A phenylalanine on a helix of the target, a Sigma-70 family RNA polymerase sigma factor from Bacillaceae, lies at the heart of this binding site, among aliphatic side chains, polar groups and lysines. The binder is a 67-residue helical minibinder. All structures and binding outcomes described here are computed rather than measured.

Target sequence: MSSKLERATQDHYTLAEIERTLKNRELSYSYAEQGDLDIIQLIIDSEKALELAQPTEIQRMTVDLVWRQGYNLVETGKMLGVTPQAVKFNLGLLKIKIQKVLDEWKAMDKGGEVA

Starting binder sequence: MSLGAANNLAVELAEEQEERLGYRKLTIEQFEVFDDYLEAIEELAEENGDITAEDVRRLFRRARRAL

Predicted complex (target, then binder):
């Protein structure tokens, strides 16, 4: 079965895919260097979704430590001077903002099918 | 207080509010109210060079009214 055909039918990203891609930045870039065009597109769109979500300063620092650098919630909390509970809460809010971006993209795809 | 300490207090107050709502998942609009509240704390701290527990509680009360 061809993944190109599925892309042509307007695939919609999930939050889980965006999160996984941002979490596994080194691995994702390794696949992109091997010429995987689907991963290249996913990396580009994942970074754009994060940018459009407009994270607060603490949210941006949290993503850098938890997702990009792989620290757990306790380690991240110690580094930022917050509780692990606050790390989790801020990360949850950011995920909701990213989901809102994905929902907006989905709505634009449906509205853009006019000839 | 430090921005981290302010964020800790802000999250504690928000989670107490979620418990009062019965642990049901909040709507996207209600989460946006909490996100705006956290952003307002950061903006006030930057503007004033400091932030107090009273500032955080005042911004929380404003957020609560928007829920």
């Amino acid at each position: 079965m061809s993944s190109k055909l599925e892309r042509a039918t307007q695939d919609h990203y999930t939050l889980a895919e965006i999160e996984r891609t941002l979490k596994n930045r080194e691995l994702s870039y390794s696949y992109a260097e091997q010429g995987d065009l689907d991963i290249i597109q996913l990396i580009i769109d994942s970074e754009k979704a994060l940018e459009l979500a407009q994270p607060t300063e603490i949210q941006r620092m949290t993503v850098d430590l938890v997702w990009r650098q792989g620290y757990n919630l306790v380690e991240t909390g110690k580094m930022l001077g917050v509780t692990p509970q606050a790390v989790k809460f801020n990360l949850g809010l950011l995920k909701i903002k990213i989901q809102k971006v994905l929902d907006e993209w989905k709505a634009m795809d449906k509205g853009g099918e006019v000839a | 207080m430090s921005l981290g300490a302010a964020n800790n207090l802000a999250v504690e107050l928000a989670e107490e509010q979620e418990e009062r709502l019965g642990y049901r998942k909040l709507t996207i609009e209600q989460f946006e109210v909490f996100d705006d509240y956290l952003e307002a704390i950061e903006e006030l701290a930057e503007e004033n060079g400091d932030i107090t527990a009273e500032d955080v509680r005042r911004l929380f009360r404003r957020a609560r009214r928007a829920l």

That phenylalanine, target Phe89, meets both helix 1 and helix 2 of the binder. Each design is made from and compared with the reference, the best binder so far, which is initially the starting sequence.

## Design 1: L3V and E18Y

For L3V with E18Y, the predicted verdict on binding is neutral. In helix 1, valine keeps the contact that Leu3 makes with target Ile58. Glu18 only grazes target Phe89, and tyrosine finds no lasting partner. Neither mutation is retained.

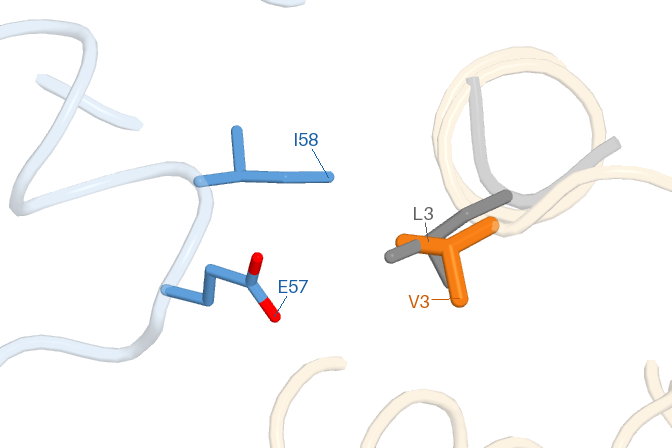
L3V beside target Glu57 and Ile58, with the old side chain gray, the new one orange and target residues blue. In every panel, a dashed line is a polar contact in that particular model; the text goes by what most predictions agree on, which may be fewer bonds.

## Design 2: N7S and V11L

Applied together, N7S and V11L are predicted to be highly detrimental to binding. In helix 1, Asn7 rests against target Ile58 and hydrogen-bonds to Asn90, while Val11 fits against target Ala86 and Phe89. The variant cannot be placed reliably. Serine may be too short or leucine too bulky, but their effects are not separated.

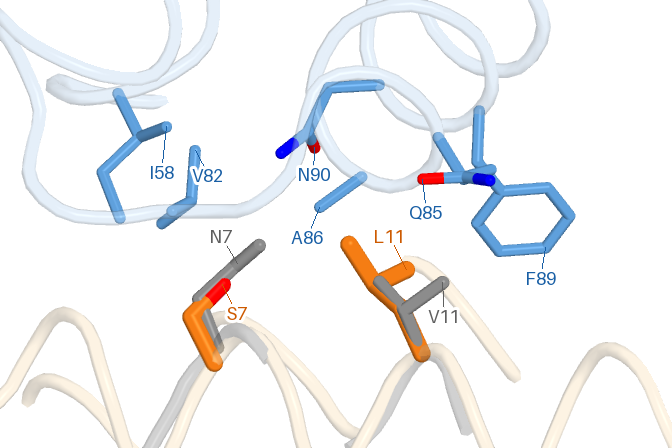
N7S and V11L with target Ile58, Val82, Gln85, Ala86, Phe89 and Asn90.

## Design 3: G4P

Variant G4P has higher predicted affinity than the reference. Gly4, early in helix 1, only brushes target Leu80, Gly81 and Val82, whereas proline settles against Gly81. Binder Leu3 also gains contact with target Glu57, and binder Asn8 a hydrogen bond to the Gly81 backbone. The ring plausibly adds surface and stiffens the start of the helix. This design becomes the reference.

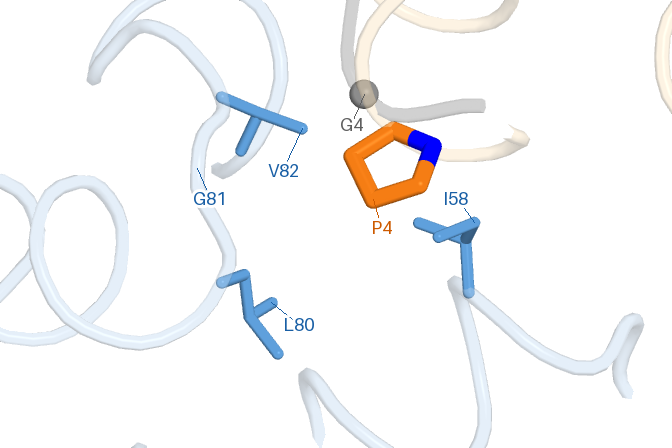
G4P with target Ile58, Leu80, Gly81 and Val82.

## Design 4: P4G and F34I

Should P4G and F34I be adopted, the target is expected to be held far more weakly. They remove the proline touching target Gly81 and the helix 2 ring touching target Phe89, and no credible complex emerges. Since the starting binder tolerates Gly4, losing the aromatic pairing probably contributes, although F34I is not tested alone.

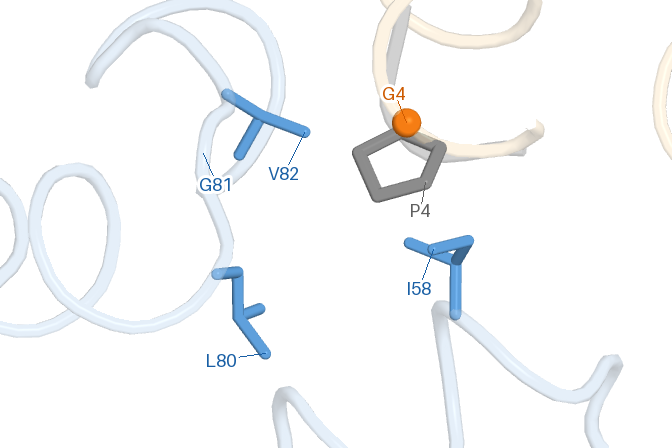
P4G, laid onto the earlier design's pose, with target Ile58, Leu80, Gly81 and Val82.

## Design 5: V11T and F60L

Should the binder carry V11T and F60L, its modelled affinity falls sharply. The bound arrangement becomes uncertain. Threonine brings a hydroxyl to the nonpolar contact with target Ala86 and Phe89. Binder Phe60, in helix 3, has no stable target contact but may support the fold, so either mutation could be responsible.

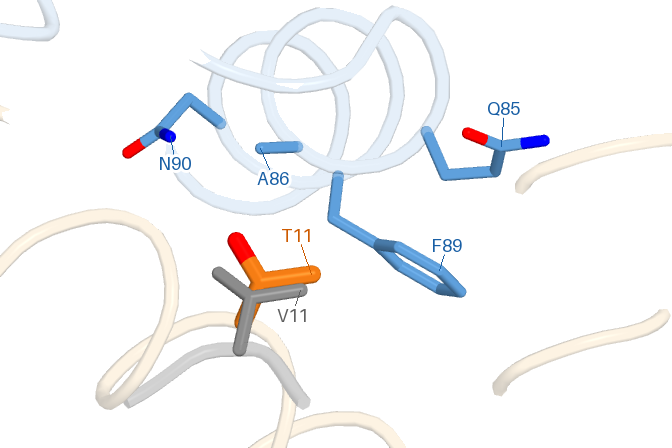
V11T with target Gln85, Ala86, Phe89 and Asn90.

## Design 6: T27S

For T27S, the computed verdict is neutral. Neither side chain engages the target from this binder loop. Binder Asn8 trades its hydrogen bond to the target Gly81 backbone for one to Thr83, and the reference stands.

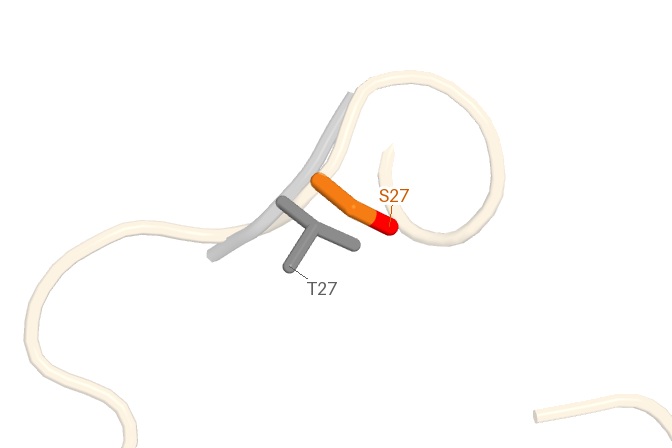
T27S, with no target residue near enough to be drawn.

## Design 7: L44I

Applied to this binder, L44I is predicted to be detrimental. Neither residue at this helix 2 position makes lasting contact with the target. Binder Asn8 switches partners just as in the neutral T27S design, so the contacts do not explain the loss.

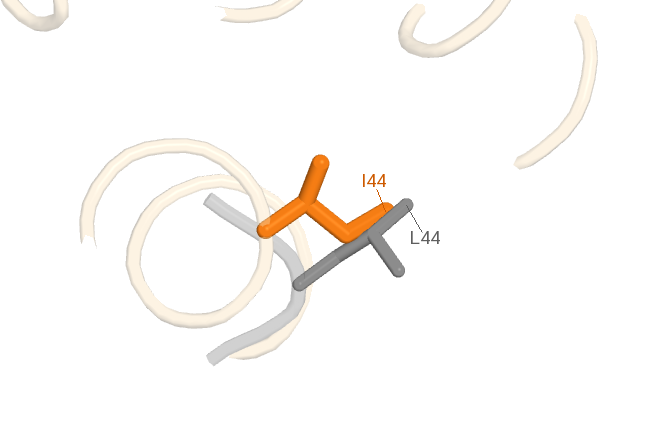
L44I, with no target residue near enough to be drawn.

## Design 8: I28L and F31K

The variant with I28L and F31K has far lower predicted affinity than the reference. In helix 2, Ile28 merely skims target Ile96, while Phe31 covers target Leu93 and Ile96. The variant has no dependable binding mode. Placing a charge on this hydrophobic patch is the likelier cause, though the pairing leaves that unproven.

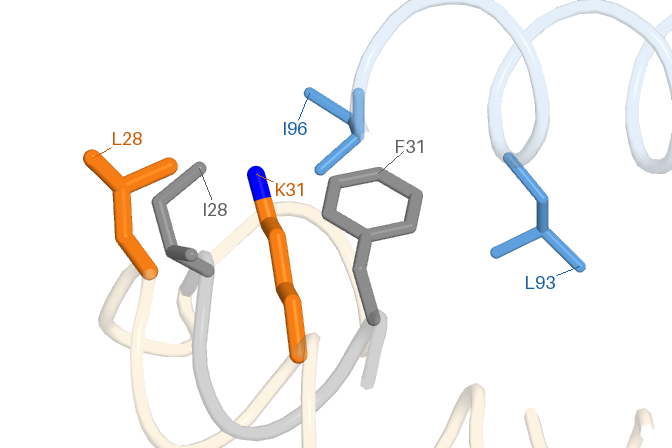
I28L and F31K, laid onto the earlier design's pose, with target Leu93 and Ile96.

## Design 9: N7V

Should N7V be adopted, the target is expected to be held much more weakly. Valine could offer target Ile58 a nonpolar surface, but its side chain cannot hydrogen-bond to Asn90, and no reliable complex results. This single mutation suggests that the Asn7 amide matters.

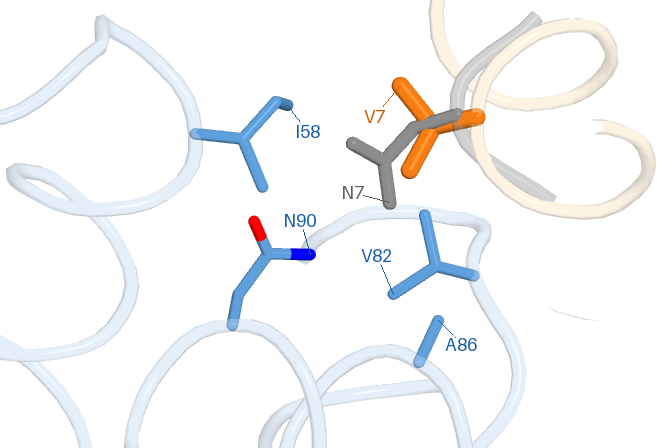
N7V with target Ile58, Val82, Ala86 and Asn90.

## Design 10: N7V and D35I

Should the binder carry N7V and D35I, its predicted affinity drops steeply. Asp35, in helix 2, hydrogen-bonds to target Gln59, forms a salt bridge with Lys97 and touches Leu93. Isoleucine can make neither polar interaction, and the binder's placement is unresolved. Because N7V alone is already very damaging, the share of D35I cannot be judged here.

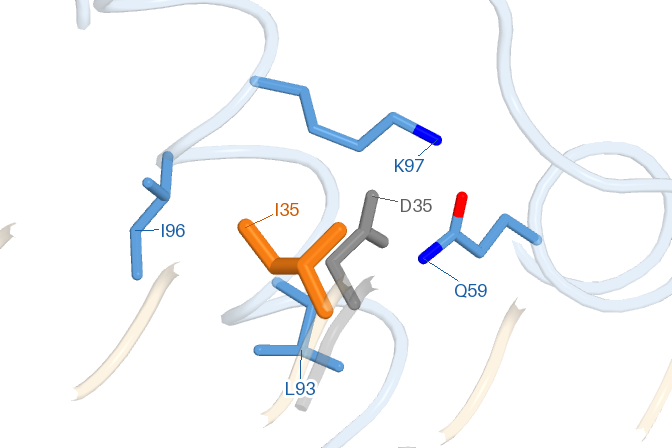
D35I with target Gln59, Leu93, Ile96 and Lys97.

## Design 11: D35W

For D35W, the predicted verdict is strongly unfavorable. A large neutral indole replaces the carboxylate that links target Gln59 and Lys97, leaving no convincing bound structure. Lost polar pairing is a likely cause, perhaps compounded by crowding.

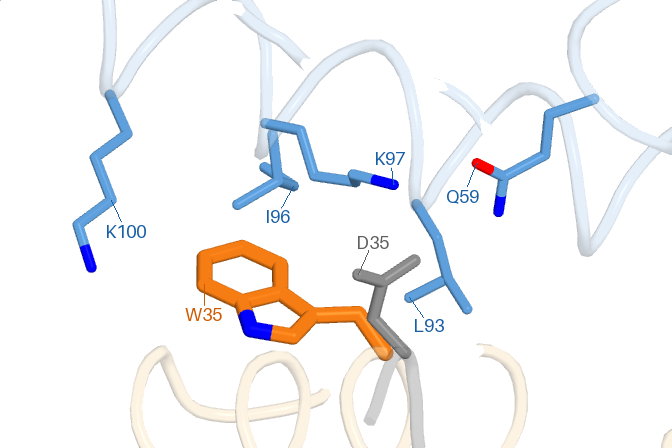
D35W with target Gln59, Leu93, Ile96, Lys97 and Lys100.

## Design 12: P4V

Applied to the reference, P4V is predicted to be severely detrimental. Pro4 lies against target Gly81, whereas the valine variant cannot be positioned with confidence. As both glycine and proline are accommodated, a branched side chain may fit poorly against this target loop.

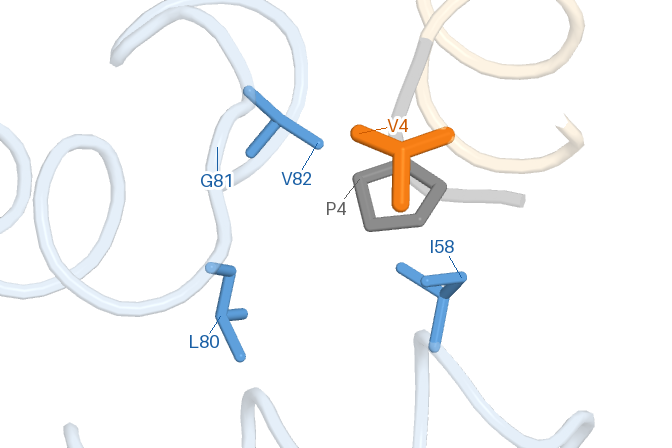
P4V with target Ile58, Leu80, Gly81 and Val82.

## Design 13: E42A

Variant E42A has much lower computed affinity than the reference. Glu42, in helix 2, hydrogen-bonds to target Thr56 and the backbone of Glu57 and Ile58. Its carboxylate appears to cap the start of a target helix, where backbone amides lack partners, and this seems to outweigh repulsion from Glu57. Alanine offers no such cap and yields no trustworthy complex.

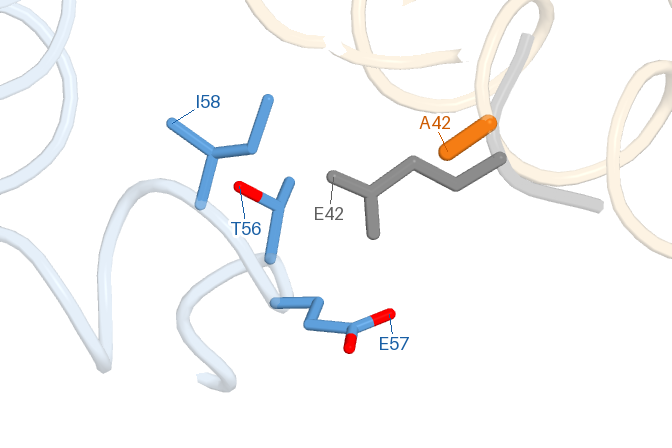
E42A with target Thr56, Glu57 and Ile58.

## Design 14: E32F and E39A

Should E32F and E39A be adopted, the target is expected to be held more tightly. In helix 2, position 32 exchanges a salt bridge with target Lys100 for nonpolar contact with Ile96 and Lys100. Position 39 only brushes target Thr56 before and after, and binder Leu3 loses contact with target Glu57 and Ile58. Wider hydrophobic coverage may explain the gain, but neither mutation is isolated. Both join G4P in the new reference.

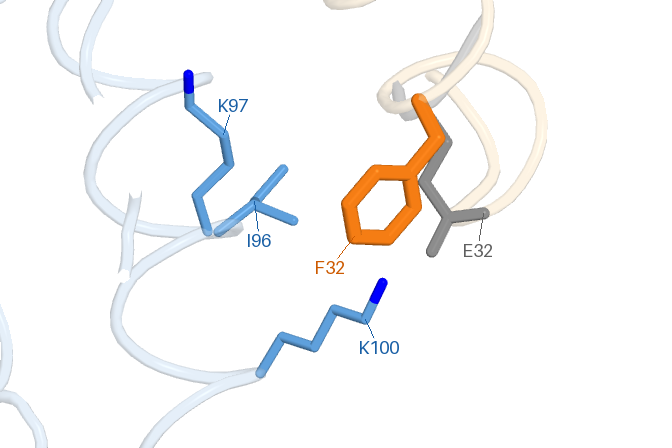
E32F with target Ile96, Lys97 and Lys100.

## Design 15: V11A

Should the binder carry V11A, its modelled affinity falls greatly. Alanine lacks the methyl branches with which Val11 meets target Ala86 and Phe89, and the complex is no longer well defined. The smaller residue probably leaves a central gap.

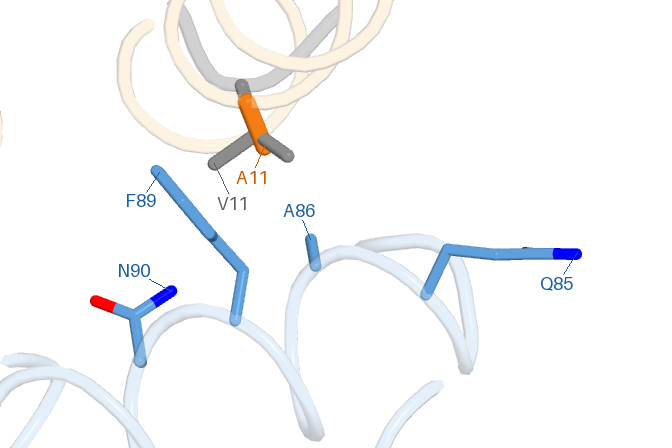
V11A with target Gln85, Ala86, Phe89 and Asn90.

## Design 16: V11T

For V11T alone, the predicted verdict is unfavorable. Threonine resembles valine in shape and still contacts target Ala86 and Phe89, so the cost probably comes from burying its hydroxyl. The loss is milder than in design 5, which includes F60L and uses an earlier reference.

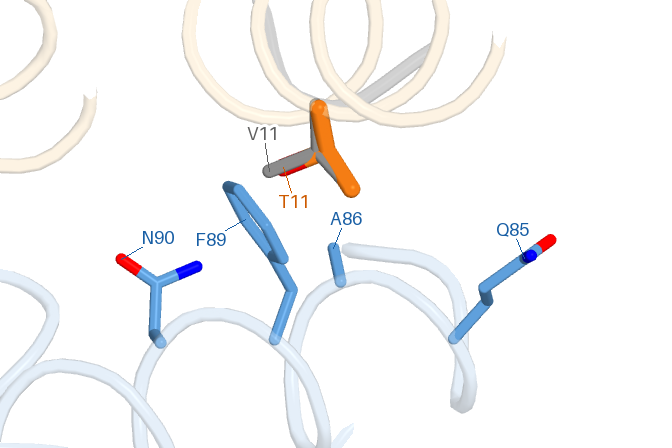
V11T with target Gln85, Ala86, Phe89 and Asn90.

## Design 17: D35I

Applied alone, D35I is predicted to be highly detrimental. Without the carboxylate that engages target Gln59 and Lys97, the binder finds no reliable placement. Isoleucine and tryptophan both fare badly despite their different sizes, which points to the lost polar interactions.

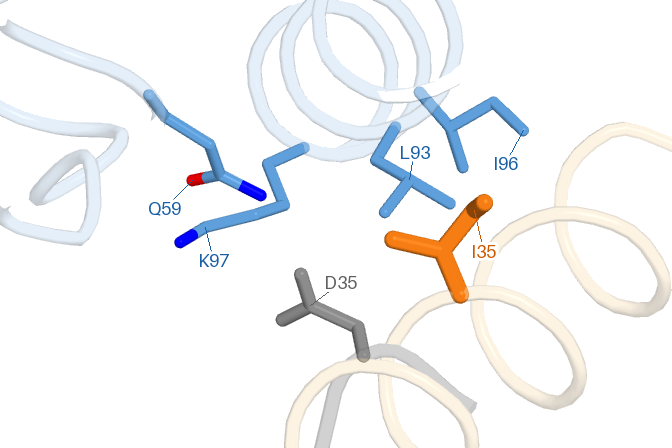
D35I with target Gln59, Leu93, Ile96 and Lys97.

## The resulting binder

Design 14 is the best overall, carrying G4P, E32F and E39A. It is predicted to bind far better than the starting binder, with a confidently modelled interface.

Final binder sequence: MSLPAANNLAVELAEEQEERLGYRKLTIEQFFVFDDYLAAIEELAEENGDITAEDVRRLFRRARRAL

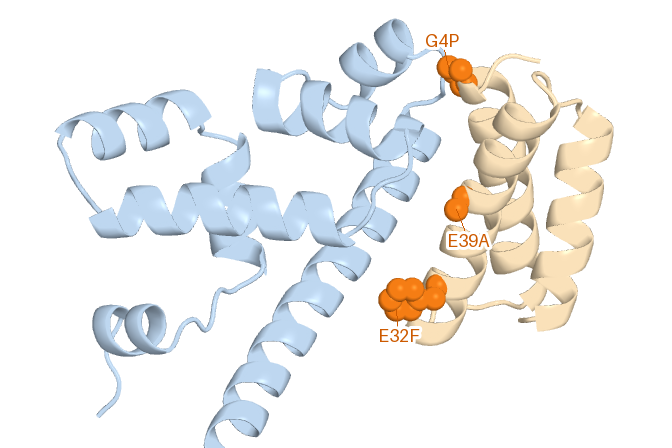
The whole final complex, with the target pale blue, the binder pale orange and side chains that differ from the start as orange spheres.

The predictions favor a closely fitted hydrophobic center. Binder Val11, Ala14, Phe34 and Leu38 surround target Phe89, and position 11 does best with valine. Binder Phe31 and Phe32 extend the contact across target Leu93, Ile96 and Lys100, though Phe32 is supported only together with Ala39. Proline is preferred at position 4, where it touches target Ile58 and Leu80 in the final complex.

Around this center, the predictions favor specific polar partners on the binder: the Asn7 amide for target Asn90, the Asp35 carboxylate for target Gln59 and Lys97, and the Glu42 carboxylate for target Thr56 and the adjoining backbone. Binder Asn8 also bonds to target Thr83 but is never varied. The changes to avoid are nonpolar replacements at 7, 35 or 42, a smaller or polar residue at 11, valine at 4, isoleucine at 44, and probably the loss of an aromatic ring at 31 or 34.